# Tuning a minibinder against a Nitrospirota DUF6566 protein

The target was a DUF6566 domain-containing protein from Nitrospirota, possibly a single domain of it.

Target sequence: MSKNVTYREYTISSTPLHLLERDEWKSEIVISSEREGIVTARRYADETTYTTEEAADNHGIQLGQDIIDGKAPELSGNYDEDESFKA

Starting minibinder: PLPIDLSPDELKRVFDRAFDDVYEMMEKLGIKKLYYPIEVEFKGYIFLFVLKRLPSGGLRIVNLNVMRAEDRRNQ

The predicted pose of the binder on its target:
């Protein structure tokens, strides 16, 4: 079940991922905004797992707000960035 | 190849918006990454960009995939 929070000019959408193998939940959020019919979105996921969907939701929303506030600089990007071979 | 039913002006708007959002991330939100994946949805198309931060302070597209939004929802 997704949860949407409007924060400043952004929408934080939390859709925790259910890891069925261990019955665990992983935070996954999308921070989006719409202007003139164009929607941009960025996805963030955390490798930490939780035992309940609610815990993953709560963490994800807080992370999204922290990112929007500029309080999660280097750790806000949980993407692999190994593109050293590209110019 | 995916036929994209967008005009050159419309495509420019999509590309401009991707760059603008990443510049905002760098300047206003303080994000300091080398690569910026960003999704732009317009008129039923989803553009999956990866932008790379250059030493000059600019950005370059290093990956782009495009799909229809309906194709994503069928997963």
């Amino acid at each position: 079940m997704s949860k949407n929070v409007t924060y400043r000019e952004y929408t934080i959408s939390s859709t925790p991922l259910h890891l069925l193998e261990r019955d665990e939940w992983k935070s996954e959020i999308v921070i989006s905004s719409e202007r003139e019919g164009i929607v941009t979105a960025r996805r963030y996921a955390d490798e930490t797992t939780y035992t309940t969907e609610e815990a993953a939701d709560n963490h994800g929303i807080q992370l999204g707000q922290d990112i929007i506030d500029g309080k999660a600089p280097e750790l806000s990007g949980n993407y692999d960035e190994d593109e050293s071979f590209k110019a | 190849p995916l036929p994209i039913d967008l005009s050159p002006d419309e495509l420019k708007r999509v590309f401009d918006r991707a760059f603008d959002d990443v510049y905002e991330m760098m300047e206003k939100l303080g994000i300091k990454k080398l690569y910026y994946p960003i999704e732009v949805e317009f008129k039923g198309y989803i553009f999956l960009f990866v932008l790379k931060r250059l030493p000059s302070g600019g950005l370059r597209i290093v990956n782009l995939n495009v799909m229809r939004a309906e194709d994503r929802r069928n997963q």

However plausible they look, all structures and binding effects here were computed, not measured.

## 1. L29N and K33R

Together, L29N and K33R gave much lower predicted affinity. Binder L29, on the first helix, had rested against target I68, and loop residue K33 against target E81. The mutant could not be placed reliably, so the cause stayed unclear.

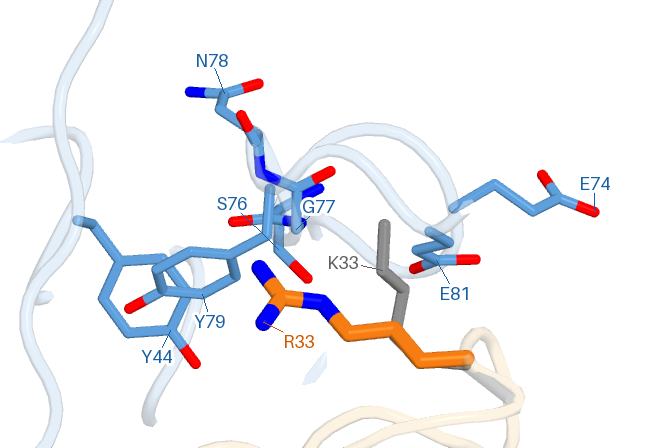
K33R overlaid on the parent pose near target Y79 and E81, with the old side chain gray, the new one orange and target residues blue. Here and below, any dashes link polar atoms that lie close in one sampled model; a bond that most other predictions lack is treated as absent in the text.

## 2. L29N and R60K

Pairing L29N with R60K was also predicted to be strongly deleterious. Binder R60, on the third strand, had no consistent target contact, and again no dependable complex emerged. Suspicion fell on the shared L29N, though it had not been tested alone.

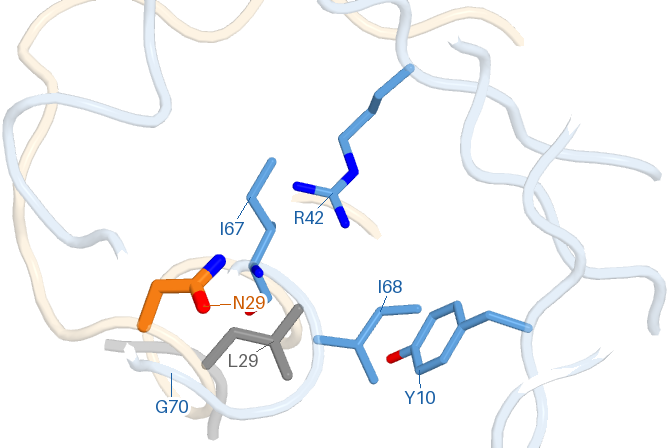
L29N overlaid on the parent pose beside target I67, I68 and G70.

## 3. E41Q

E41Q made a better predicted binder and became the parent sequence. This first-strand position kept its backbone hydrogen bond with target V39. Elsewhere, binder E24 traded a hydrogen bond to target Y10 for a salt bridge with target R35, while binder K33 and I38 met target L75 and T40, respectively. Shedding a negative charge may have suited this acidic target.

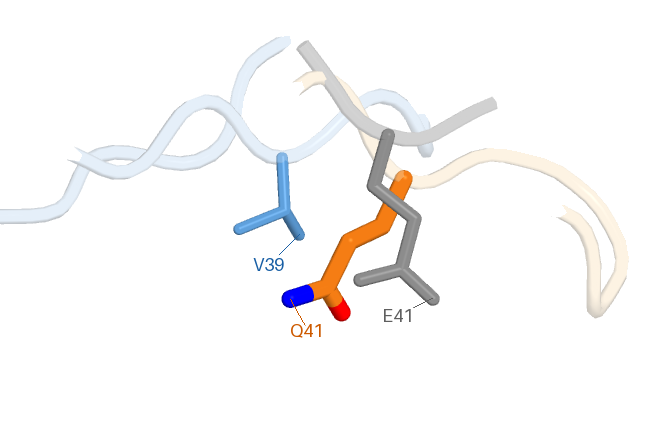
E41Q next to target V39.

## 4. K33R and P37Q

The K33R, P37Q mutant was inferior by the score. Binder R33 hydrogen-bonded to the backbone of target L75 and leaned on target S76, where lysine had simply lain against L75. Binder Q37, like the proline, only grazed target R42. These contacts did not explain the decline.

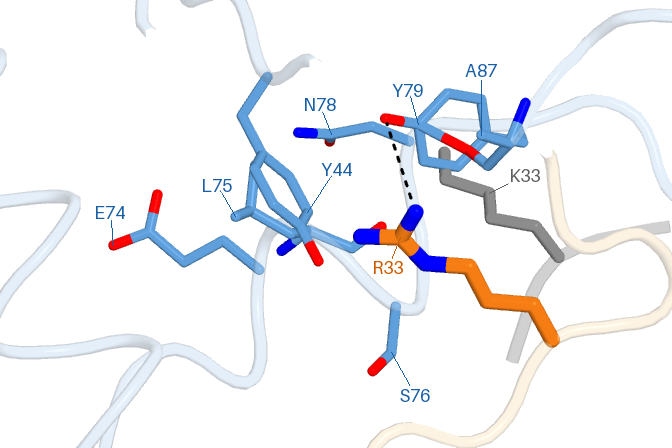
K33R near target L75 and S76.

## 5. R13H and F42M

Predicted affinity fell sharply with R13H and F42M, and the binding mode became uncertain. Binder R13, on the helix, and F42, on the strand, had both touched target I38, with F42 also covering target G37. Losing the long arginine, the flat ring or both may have loosened the hold on that turn.

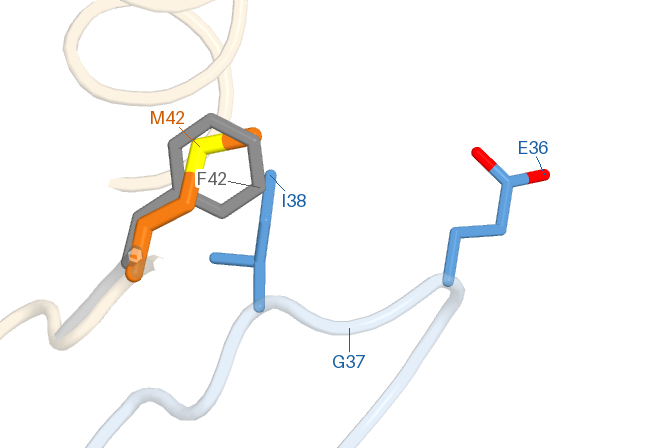
F42M beside target E36, G37 and I38.

## 6. R17L and E24N

R17L with E24N produced a far poorer predicted binder, with no trustworthy placement. Binder R17 had hydrogen-bonded to target S33, T40 and the I38 backbone, despite lying near the like-charged target R35. Leucine cannot make those side-chain bonds, and neutral asparagine cannot keep binder E24's salt bridge to target R35. Either loss could have mattered.

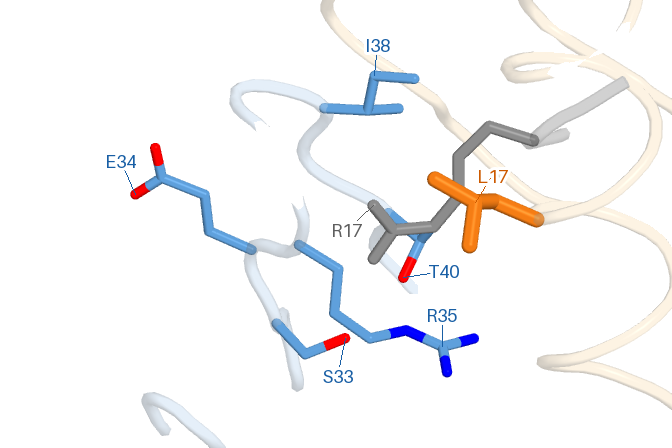
R17L among target S33, R35, I38 and T40.

## 7. I31T

I31T was predicted to be neutral. In its loop, binder I31 had only brushed target Y44, I67, L75 and S76, and threonine made no lasting contact. Other interactions slipped, including binder E24's salt bridge, at no evident cost.

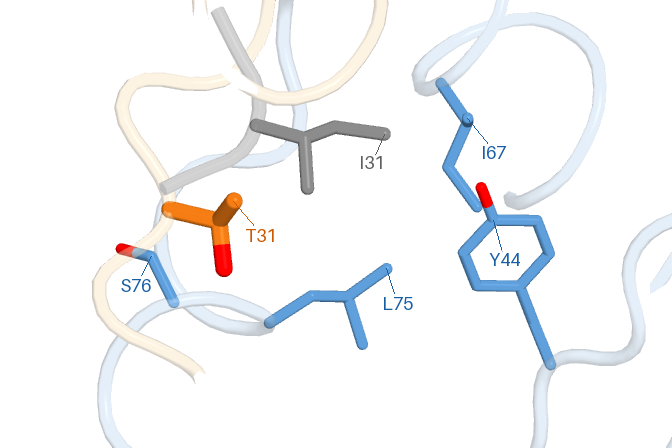
I31T near target Y44, I67, L75 and S76.

## 8. D21E and F42L

With D21E and F42L, predicted affinity was lower. Binder D21 had hydrogen-bonded to target T40 and formed a salt bridge with target R42. The longer glutamate still touched T40 but lost both bonds, pairing with target R35 instead. Binder L42 retained target I38 but not G37, and binder R17 lost its bond to that isoleucine's backbone.

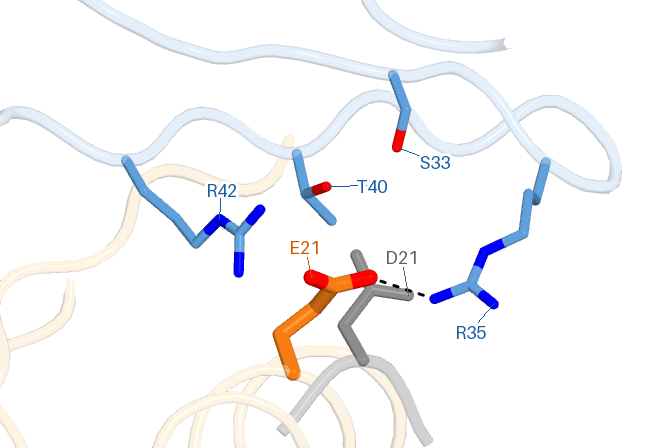
D21E among target R35, T40 and R42.

## 9. R17Y and K32Y

The combination of R17Y and K32Y was far inferior by the score and left the complex poorly defined. Tyrosine probably could not reproduce binder R17's spread of hydrogen bonds. However, binder loop residue K32 had lain against target S76 and Y79, so that mutation may also have contributed.

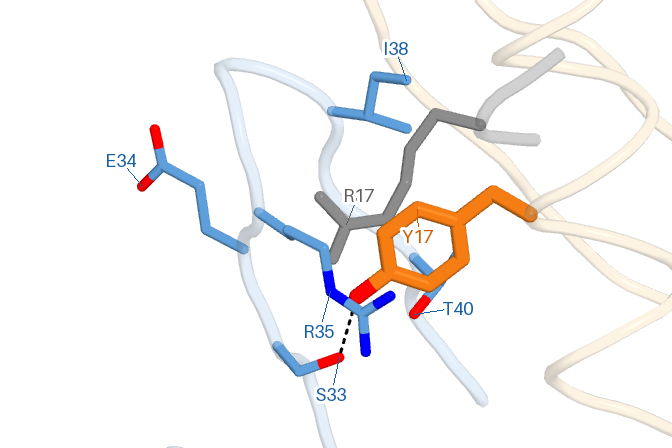
R17Y facing target S33, R35, I38 and T40.

## 10. R17S and F42K

R17S plus F42K was predicted to be severely deleterious, and no convincing arrangement was found. Serine was presumably too short to reach binder R17's partners, while lysine put a charge where binder F42 had covered target G37 and I38.

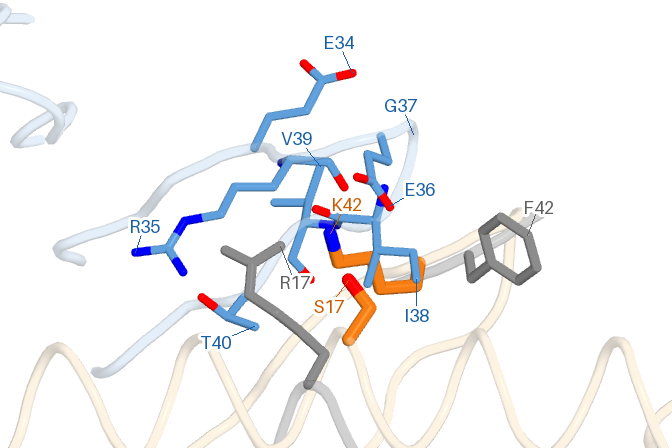
R17S and F42K overlaid on the parent pose near target R35, G37, I38 and T40.

## 11. P37I

On its own, P37I gave a poorer predicted binder. The proline had been only just within reach of target R42. Binder I37 instead met target F85 near the C terminus, as did binder V50, while binder K33 left target L75. The added hydrophobic contact evidently did not pay.

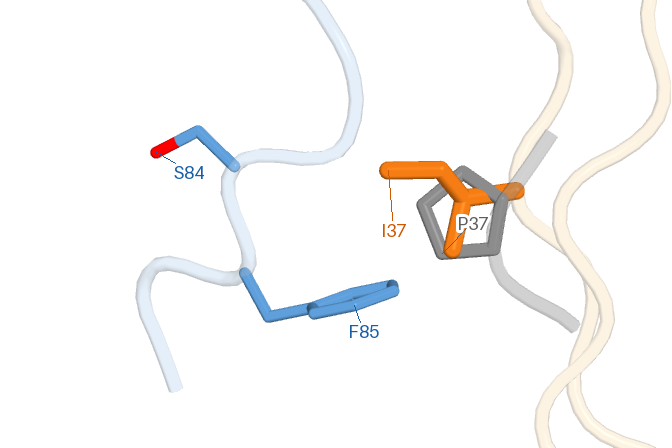
P37I beside target S84 and F85.

## 12. I31N and Q41E

Predicted affinity was much lower for I31N with Q41E, and the docking was unreliable. Q41E restored the charge beside target V39, undoing an earlier gain. Binder position 31 had tolerated threonine, but asparagine could have added a penalty of its own.

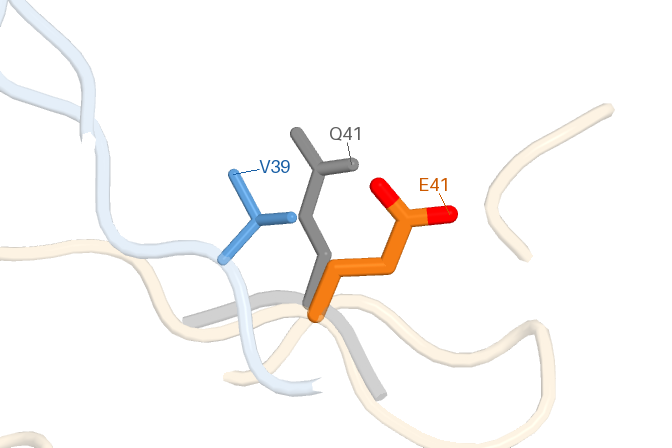
Q41E overlaid on the parent pose next to target V39.

## 13. L29N and Y35F

L29N with Y35F was predicted to be beneficial, and this mutant became the parent sequence. The binder shifted: N29 gave up leucine's contact with target I68, hydrogen-bonded to the target I67 backbone and settled against target G70. Binder K28 gained a bond to the target I68 backbone. Binder F35 made no regular contact, where tyrosine had skimmed target S84.

An amide suits exposed backbone at a helix end. Since L29N had fared badly twice, its value seemed to depend on context, perhaps Q41, F35 or the absence of its earlier partner mutations.

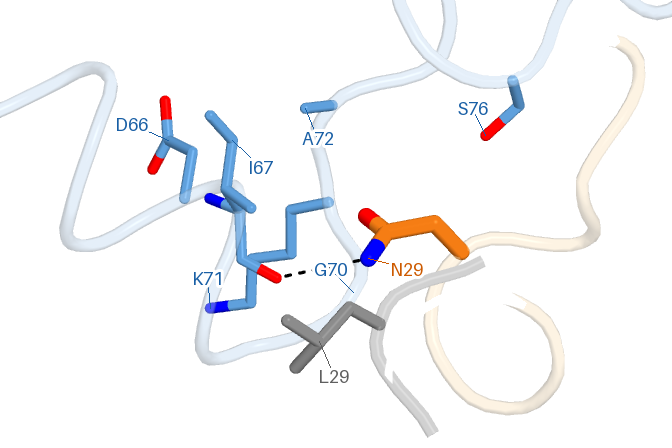
L29N near target I67, G70 and A72, with the old binder overlaid on the new pose.

## 14. I31L and K33R

The score was essentially unchanged by I31L and K33R. Binder L31 lost isoleucine's faint touch on target L75. Binder R33 lay against target N78 and Y79, in a loop that lysine had only skirted. Both positions appeared peripheral.

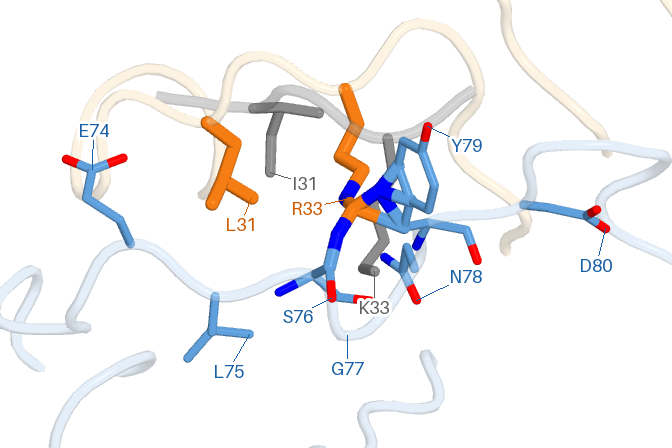
I31L and K33R along the target loop from L75 to Y79.

## 15. Y36H and P37Q

Y36H with P37Q was superior by the score and became the parent sequence. Binder Y36 had made no persistent contact, but histidine hydrogen-bonded to target R42. Binder Q37 bonded to the same arginine through its backbone, improving on proline's glancing contact. Binder M25 moved from target R42 to Y10, and binder D21 lost its salt bridge. Engaging R42 from the strand plausibly helped, though neither mutation was isolated.

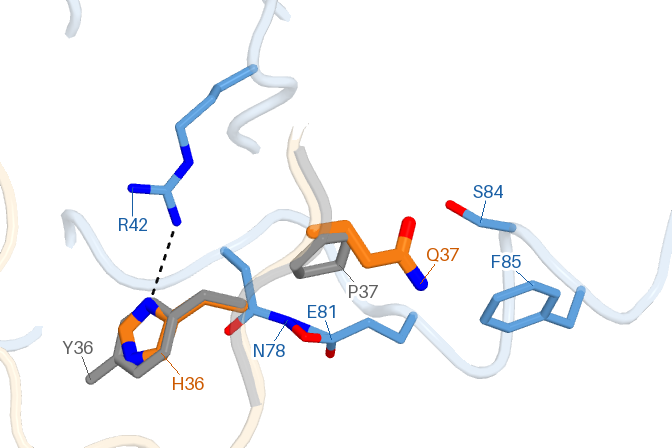
Y36H and P37Q near target R42, with the old binder overlaid on the new pose.

## 16. R17M and F35Y

A far poorer predicted binder resulted from R17M and F35Y. Binder M17 lay against target R35, I38 and T40 but lacked arginine's hydrogen bonds to target S33 and the I38 backbone. Binder position 35 stayed off the target, and binder K28 lost its hold on target I68 and G70. The missing arginine bonds were a likely cause, although the tyrosine may have contributed.

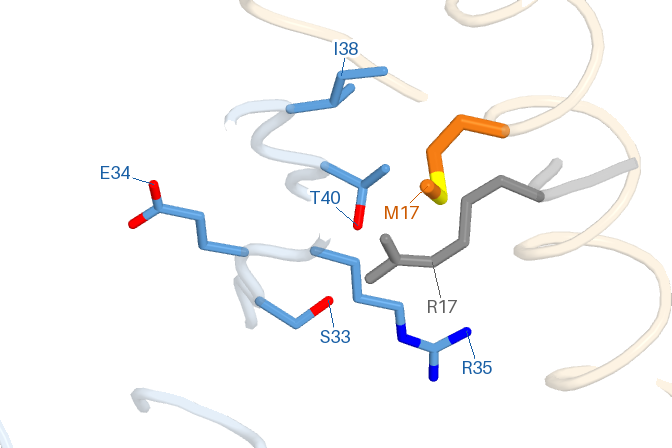
R17M among target S33, R35, I38 and T40.

## 17. Q37M

Q37M left predicted affinity about where it was. Binder M37 preserved the backbone hydrogen bond to target R42, suggesting that glutamine's side-chain amide was dispensable.

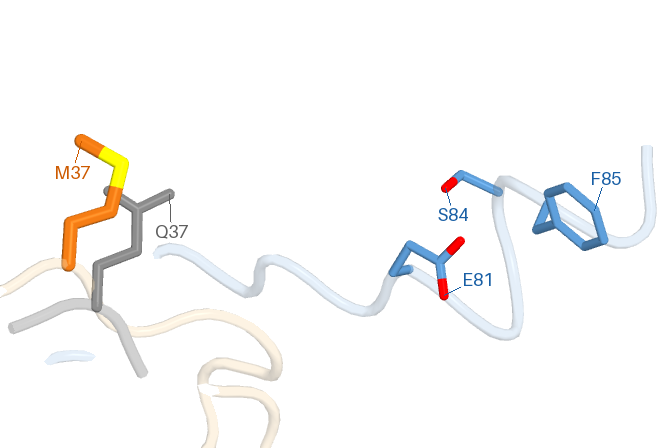
Q37M near target E81, S84 and F85.

## 18. D21N

D21N was predicted to be neutral. Binder N21 lost aspartate's hydrogen bond to target T40 and sat only loosely near target Y10, T40 and R42. Apparently, this parent needed neither that bond nor the charge.

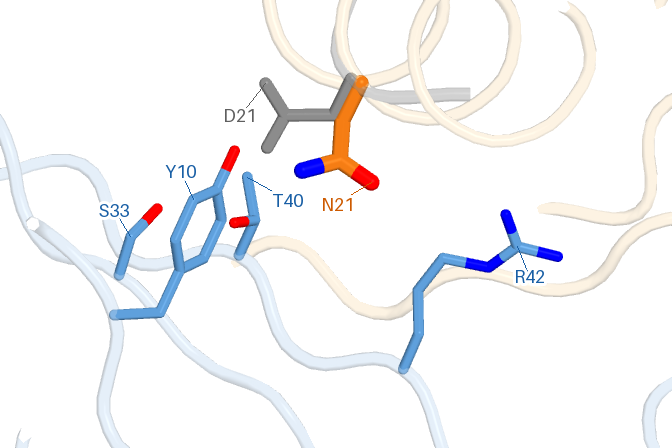
D21N near target Y10, T40 and R42.

## 19. D21E

D21E alone was likewise level with the parent sequence by the score. Binder E21 also dropped the bond to target T40, merely grazing it and target Y10. This hinted that F42L drove the decline in mutant 8, although that parent differed and still had the D21 salt bridge.

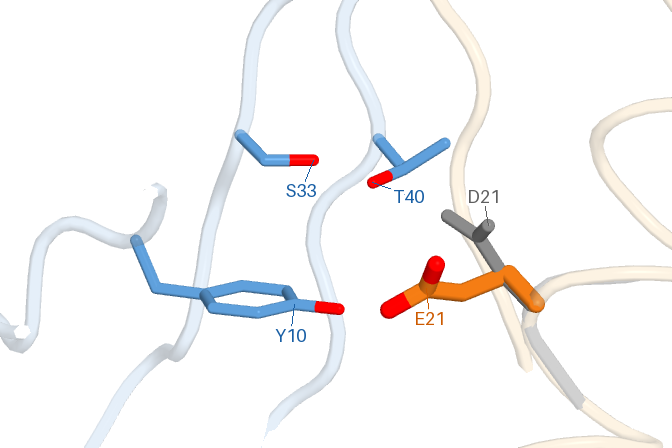
D21E near target Y10, S33 and T40.

## The resulting design

Mutant 15 was the best overall, carrying L29N, Y35F, Y36H, P37Q and E41Q. It was a far better predicted binder than the start, with a confidently modelled interface.

Final sequence: PLPIDLSPDELKRVFDRAFDDVYEMMEKNGIKKLFHQIEVQFKGYIFLFVLKRLPSGGLRIVNLNVMRAEDRRNQ

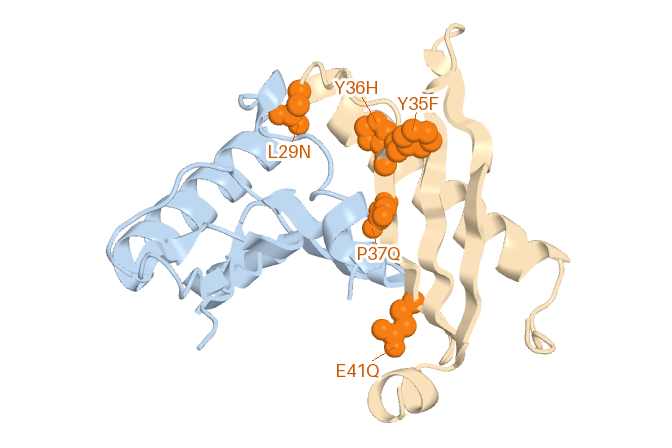
The final complex, with the target pale blue, the binder pale orange and the mutated side chains as orange spheres.

## What the target wants

The predictions favored a binder strand paired with target V39 and A41 through the backbones of binder Q41 and E39, with neutral glutamine preferred over glutamate at 41. They also favored hydrogen bonds to target R42, from binder H36 and the backbone of Q37 or M37. At the end of the target helix, binder K28 and N29 supplied polar partners for the backbone around target I67 to A72, although asparagine was favored in only one context.

Around target S33 to T40, the preferred binder residues were long hydrogen-bonding arginines at 13 and 17 and an aromatic ring at 42. Every mutant replacing one of these had lower predicted affinity, though each carried a second mutation. Binder positions 21 and 31 tolerated some substitutions. The predictions argued against stripping R17 of its hydrogen bonds, shrinking or charging F42, or placing isoleucine at binder position 37 to reach the target's tail.